The starting design was a helical minibinder modelled against a helix-turn-helix domain-containing protein from Sphingomonadales.

Target: MHKKGTFVQLINAAAIGGRMLETRKDHDLPQSKVAALLHISDRGYKNYETGKREIPLSVALAFCERFGISFSWLVTGTDCLHPDDVGVAVGELVSEIFAESSKRGLQLTPTQAGKIGAYIFKTCHTNRTSPNQEVAAVFELMGED

Starting binder: SSPAEMQARFERLAPQLLQGQAELAAAEEPPPPQYEEDMARLNSLLIKLLAAFQRGIYDAEREAMLREAEELMARVLAARRRMRGQ

From the binder's first helix, Leu17 and Leu18 rested on target Leu57, and Gln21 hydrogen-bonded to target Ser58. Along the second, Asn43 bonded to the target backbone at Ile55 and Leu57, while Ile47, Leu50 and Ala51 covered a hydrophobic patch formed by target Leu57, Phe71 and Val75. Binder Gln54 and Arg55 lay by target Ser72.

All structures and binding effects here were computed, not measured. Each variant was built on the baseline, the best design up to that point, and compared with it. Edits always name binder residues.

Q54K replaced a glutamine that touched target Phe71 and hydrogen-bonded to the Ser72 backbone. Applied to this binder, it was predicted to be highly detrimental to binding. Lysine kept the Phe71 contact but lost the bond, suggesting that a long, charged side chain was a poor substitute for a neutral amide here.

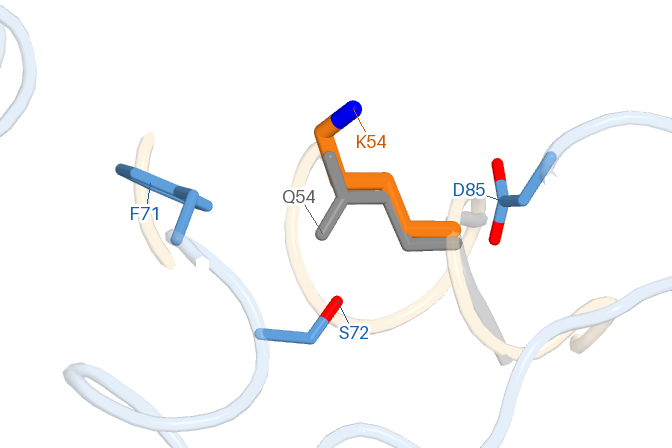
Q54K near target Phe71 and Ser72, with the old side chain gray, the new one orange and target residues blue. Each close-up shows one of several predicted models, with close polar atoms joined by dashes; a bond that most other predictions lack is treated as absent in the text.

I47F+E61H changed the isoleucine lying against target Leu57, Phe71 and Val75, and a third-helix glutamate with no consistent contact. One would expect this variant to bind much more weakly. The model could not place it reliably. A rigid ring may have crowded the patch, though the histidine could also have contributed.

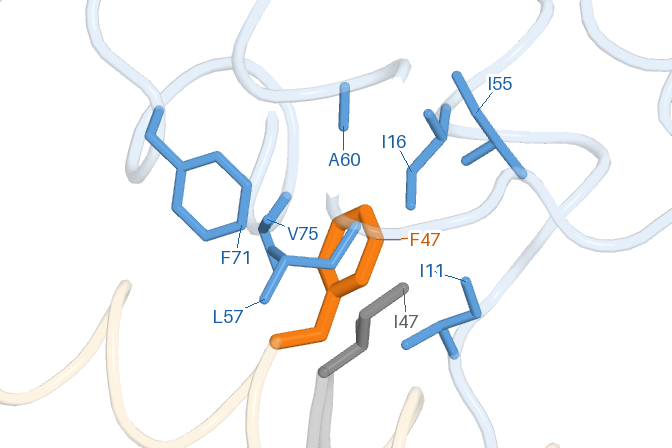
I47F among target Leu57, Phe71 and Val75.

N43I altered the asparagine that touched target Pro56 and bonded to the backbone on either side. It was predicted to impair binding severely. Again no dependable pose emerged. Isoleucine's side chain cannot form hydrogen bonds, so the edit likely removed a polar anchor.

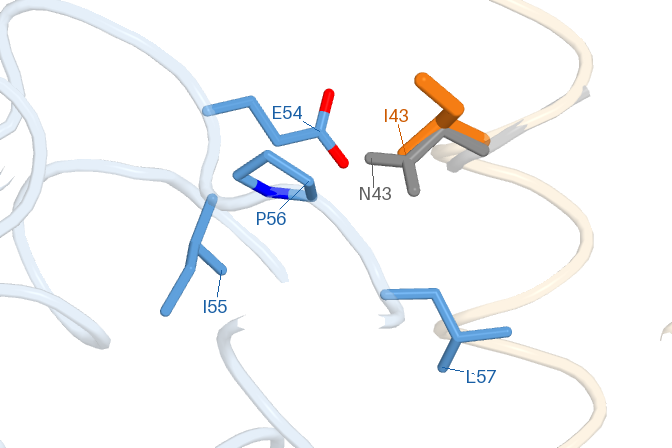
N43I beside target Ile55, Pro56 and Leu57, overlaid on the earlier pose.

R55K exchanged the arginine resting on target Ser72 and His82. The lysine form was predicted to grip about as tightly as the baseline. The pose shifted, lysine bonded to target Thr76 and Thr78, and binder Ser44 bonded to target Glu54. Extra hydrogen bonds alone were apparently no advantage, and the edit was not kept.

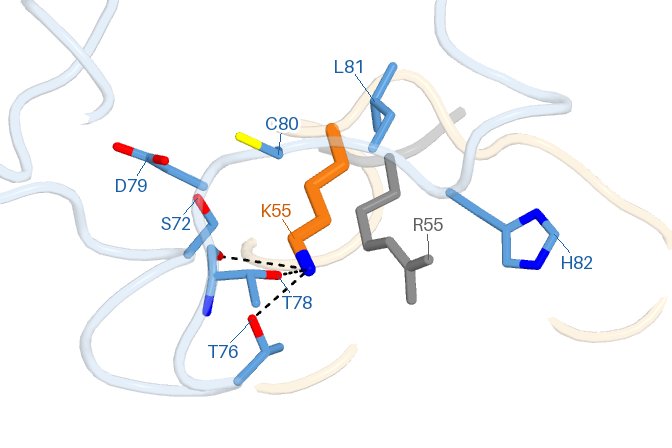
R55K near target Ser72, Thr76, Thr78 and His82.

A14M+R55Q changed the same arginine and a first-helix alanine with no regular target contact. With this pair, the binder ranked above the baseline in predicted binding, and both edits were carried forward. Met14 reached target Leu57, while Gln55 bonded to target Ser72, Thr76 and the Thr78 backbone. Added hydrophobic cover and a neutral partner for the hydroxyl groups were both plausible causes.

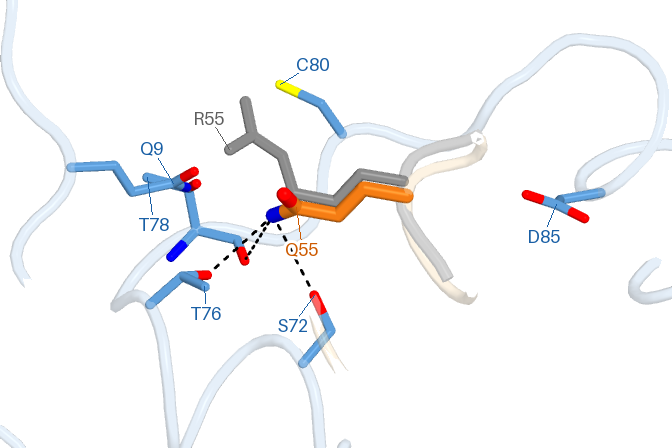
R55Q near target Ser72, Thr76 and Thr78.

Q7L replaced a first-helix glutamine that made no lasting contact with the target. It was predicted to be detrimental to binding. Leucine made no such contact either, but the pose moved and binder Gln55 lost its bond to the target Thr78 backbone. The contacts did not explain why.

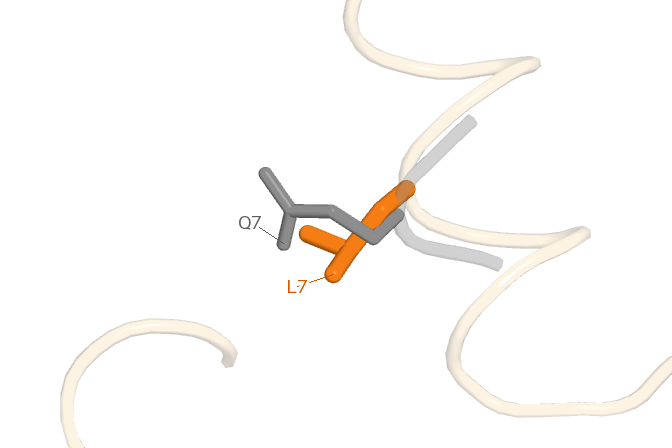
Q7L, with no target residue close enough to draw.

Q54A shortened the glutamine that met target Phe71 and the Ser72 backbone. One would expect much weaker binding from this variant. Alanine lost touch with the target, and binder Gln55 again lost its bond to the target Thr78 backbone. Together with the lysine result, this suggested that the site needed both reach and suitable polarity.

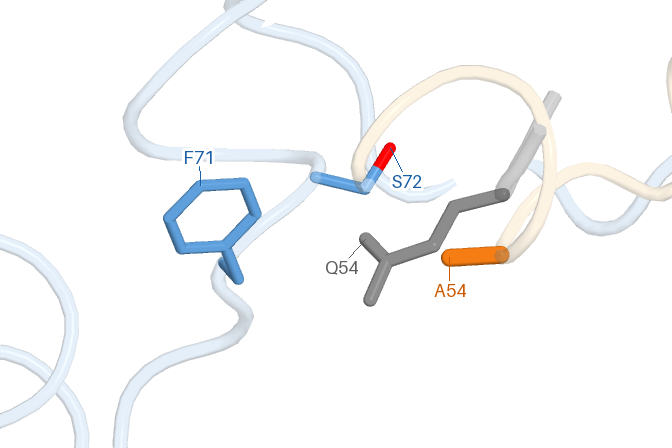
Q54A beside target Phe71 and Ser72.

Q55H changed the glutamine bonded to target Ser72, Thr76 and Thr78. It was predicted to improve binding, and it joined the baseline. Histidine kept bonds to Ser72 and Thr76 and lay against target Phe7, Thr78 and Cys80. Its ring seemed to combine polar bonding with a flat packing surface that arginine, lysine and glutamine had supplied less well.

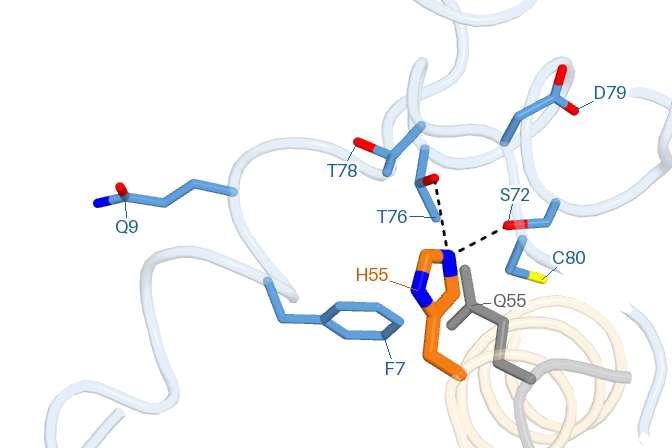
Q55H among target Phe7, Ser72, Thr76, Thr78 and Cys80.

L18W+I47M+E61Y changed a leucine touching target Leu57, Ser58 and Leu61, the central isoleucine, and the glutamate that lacked a steady partner. This form was predicted to grip far less tightly. In a shifted pose, Trp18 touched only target Ser58, Met47 traded target Val75 for Ile11 and Ile55, and Tyr61 reached target Phe7 and Val88. Binder Gln21 lost both bonds to Ser58. Added bulk may have displaced the helices, but no one edit could be blamed.

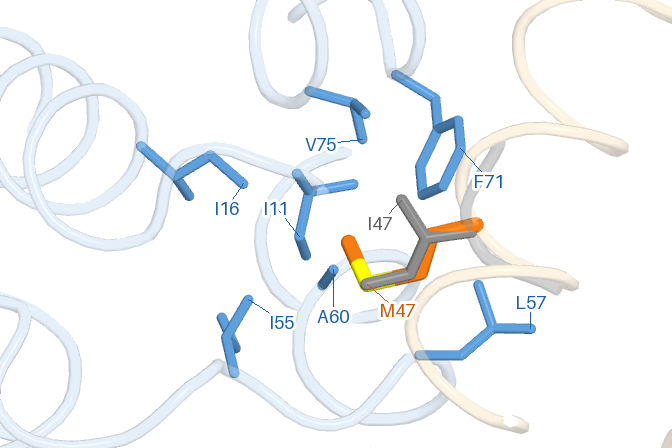
I47M near target Ile11, Ile55, Leu57, Phe71 and Val75.

L17F+L46M+R62K altered one leucine on target Leu57, another that only grazed it, and a third-helix arginine with no stable contact. With these edits, the binder was predicted to rank above the baseline, and all three were kept. Phe17 and Met46 met Leu57 much as before, but binder Lys62, Lys48 and Met65 now touched target Val8, and binder Ala51 reached target Phe7. Binder Gln54 left target Phe71. Broader coverage near the target's N-terminus may have explained the gain.

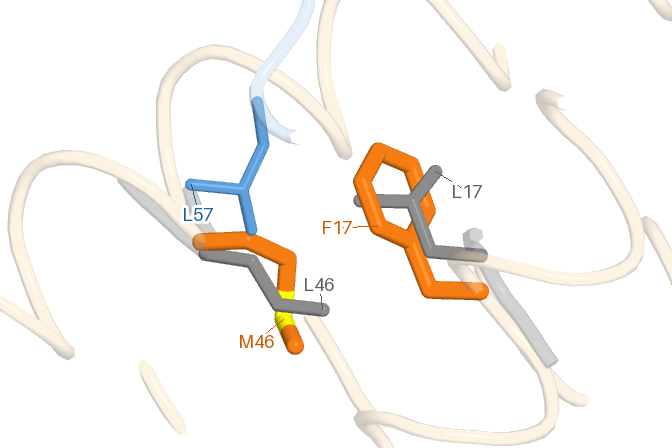
L17F and L46M beside target Leu57.

Q54N shortened the glutamine still bonded to the target Ser72 backbone, this time retaining the amide. It was predicted to be roughly neutral and was not adopted. Asparagine only brushed target Phe71, Ser72, Cys80 and Leu81, and binder His55 lost its Ser72 bond. The backbone bond therefore seemed dispensable in this baseline. Either an amide suited the site better than lysine or alanine, or the broader interface had become more forgiving.

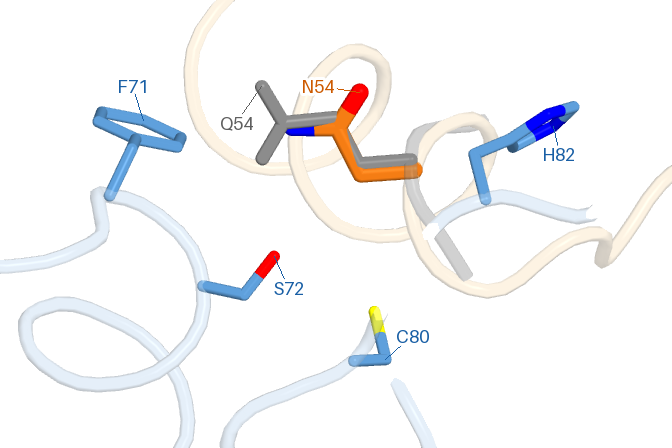
Q54N near target Phe71, Ser72 and Cys80.

F17L reverted the phenylalanine lying on target Leu57. One would expect this variant to bind about as tightly, so Phe17 stayed. Leucine covered the same residue, suggesting that either hydrophobic side chain sufficed and that the ring was not essential to the earlier gain.

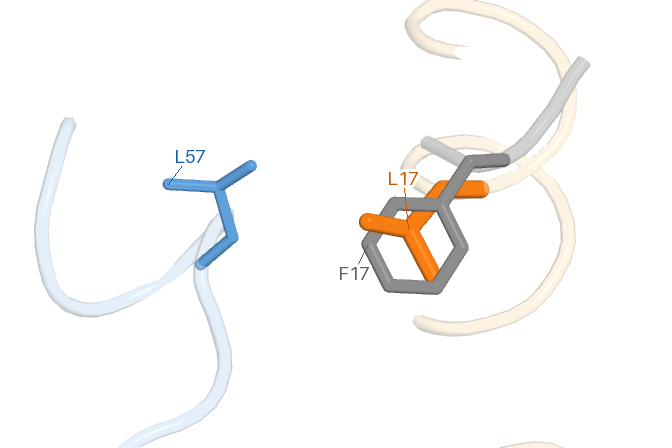
F17L against target Leu57.

L50Y+E61R replaced the leucine on target Phe71 and the glutamate that now skimmed target Gly5 and Val8. The pair was predicted to impair binding greatly. Tyr50 touched target Leu61 and Phe71, while Arg61 found no regular partner. The pose shifted, separating binder Asn43 and Ile47 from target Glu54, and binder Lys48 from target Val8. Either tyrosine's bulk or the charge reversal could have been responsible.

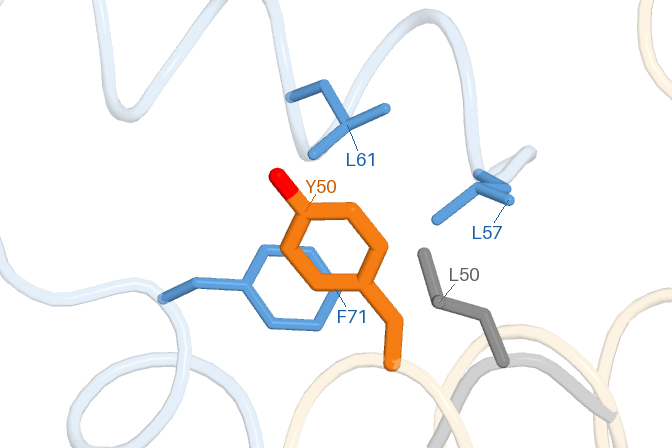
L50Y near target Leu57, Leu61 and Phe71.

K62I changed the lysine resting on target Val8. The isoleucine form was predicted to grip about as tightly, and the baseline stood. Ile62 made only a glancing contact with Val8, while binder Gln54 regained target Phe71. This edge position did not appear to require a positive charge.

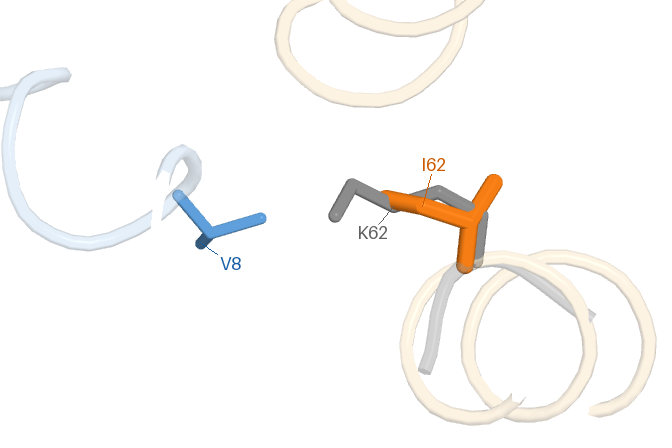
K62I beside target Val8.

Q21H+A51W replaced the glutamine that touched target Pro56 and bonded twice to Ser58, and the alanine against target Phe7 and Val75. With them, the binder ranked far below the baseline in predicted binding. His21 kept only the Pro56 contact. Trp51 reached target Phe7, Val8, Ser72, Thr76 and Leu81 and bonded to Ser72, but binder Ala52 and His55 lost Phe7, and binder Gln54 lost its bond to the target Ser72 backbone. The tryptophan may have pushed its neighbours aside, though the missing Ser58 bonds could have mattered as much.

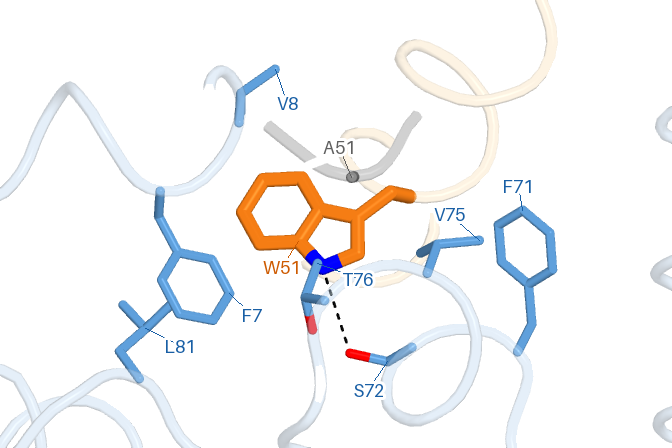
A51W among target Phe7, Val8, Ser72, Val75, Thr76 and Leu81.

M65F changed a third-helix methionine touching target Val8. It was predicted to be about neutral and was not kept. Phenylalanine held that contact while binder Lys62 lost its own, so the ring seemed merely to redistribute the packing.

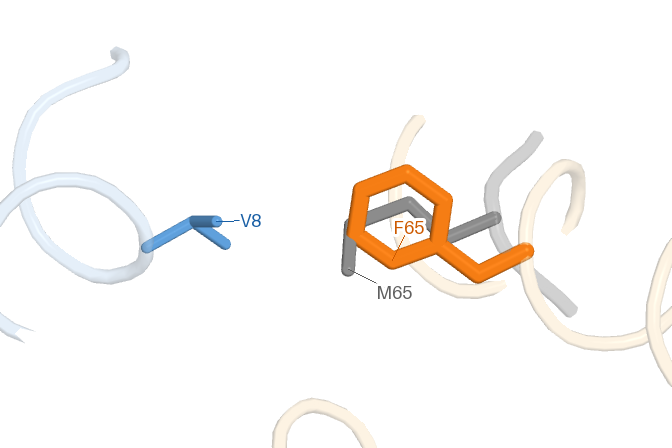
M65F against target Val8.

The best design overall carried A14M+L17F+L46M+R55H+R62K. It was predicted to bind far better than the start, with a confidently modelled interface.

Final binder: SSPAEMQARFERLMPQFLQGQAELAAAEEPPPPQYEEDMARLNSLMIKLLAAFQHGIYDAEKEAMLREAEELMARVLAARRRMRGQ

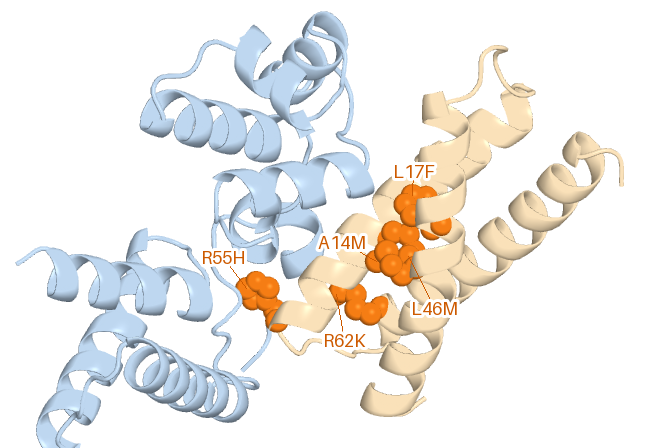
The final complex, with the target pale blue, the binder pale orange and side chains differing from the start as orange spheres.

The predictions favored a close hydrophobic fit over target Leu57, Phe71 and Val75, provided by binder Met14, Leu18, Ile47, Leu50, a small Ala51, and leucine or phenylalanine at 17. Around it they favored neutral polar side chains on the binder: Asn43 for the target's Ile55 and Leu57 backbone, Gln21 for target Ser58, an amide at 54, and histidine at 55 between target Ser72 and Phe7. Binder positions 62 and 65, by target Val8, tolerated the substitutions tried.

The clearest edits to avoid were isoleucine at 43, lysine or alanine at 54 and, less severely, leucine at 7. Large aromatics at 18, 47, 50 or 51, and replacements of binder Gln21 or Glu61, appeared only in combinations predicted to bind far worse, so each remained suspect without being individually ruled out.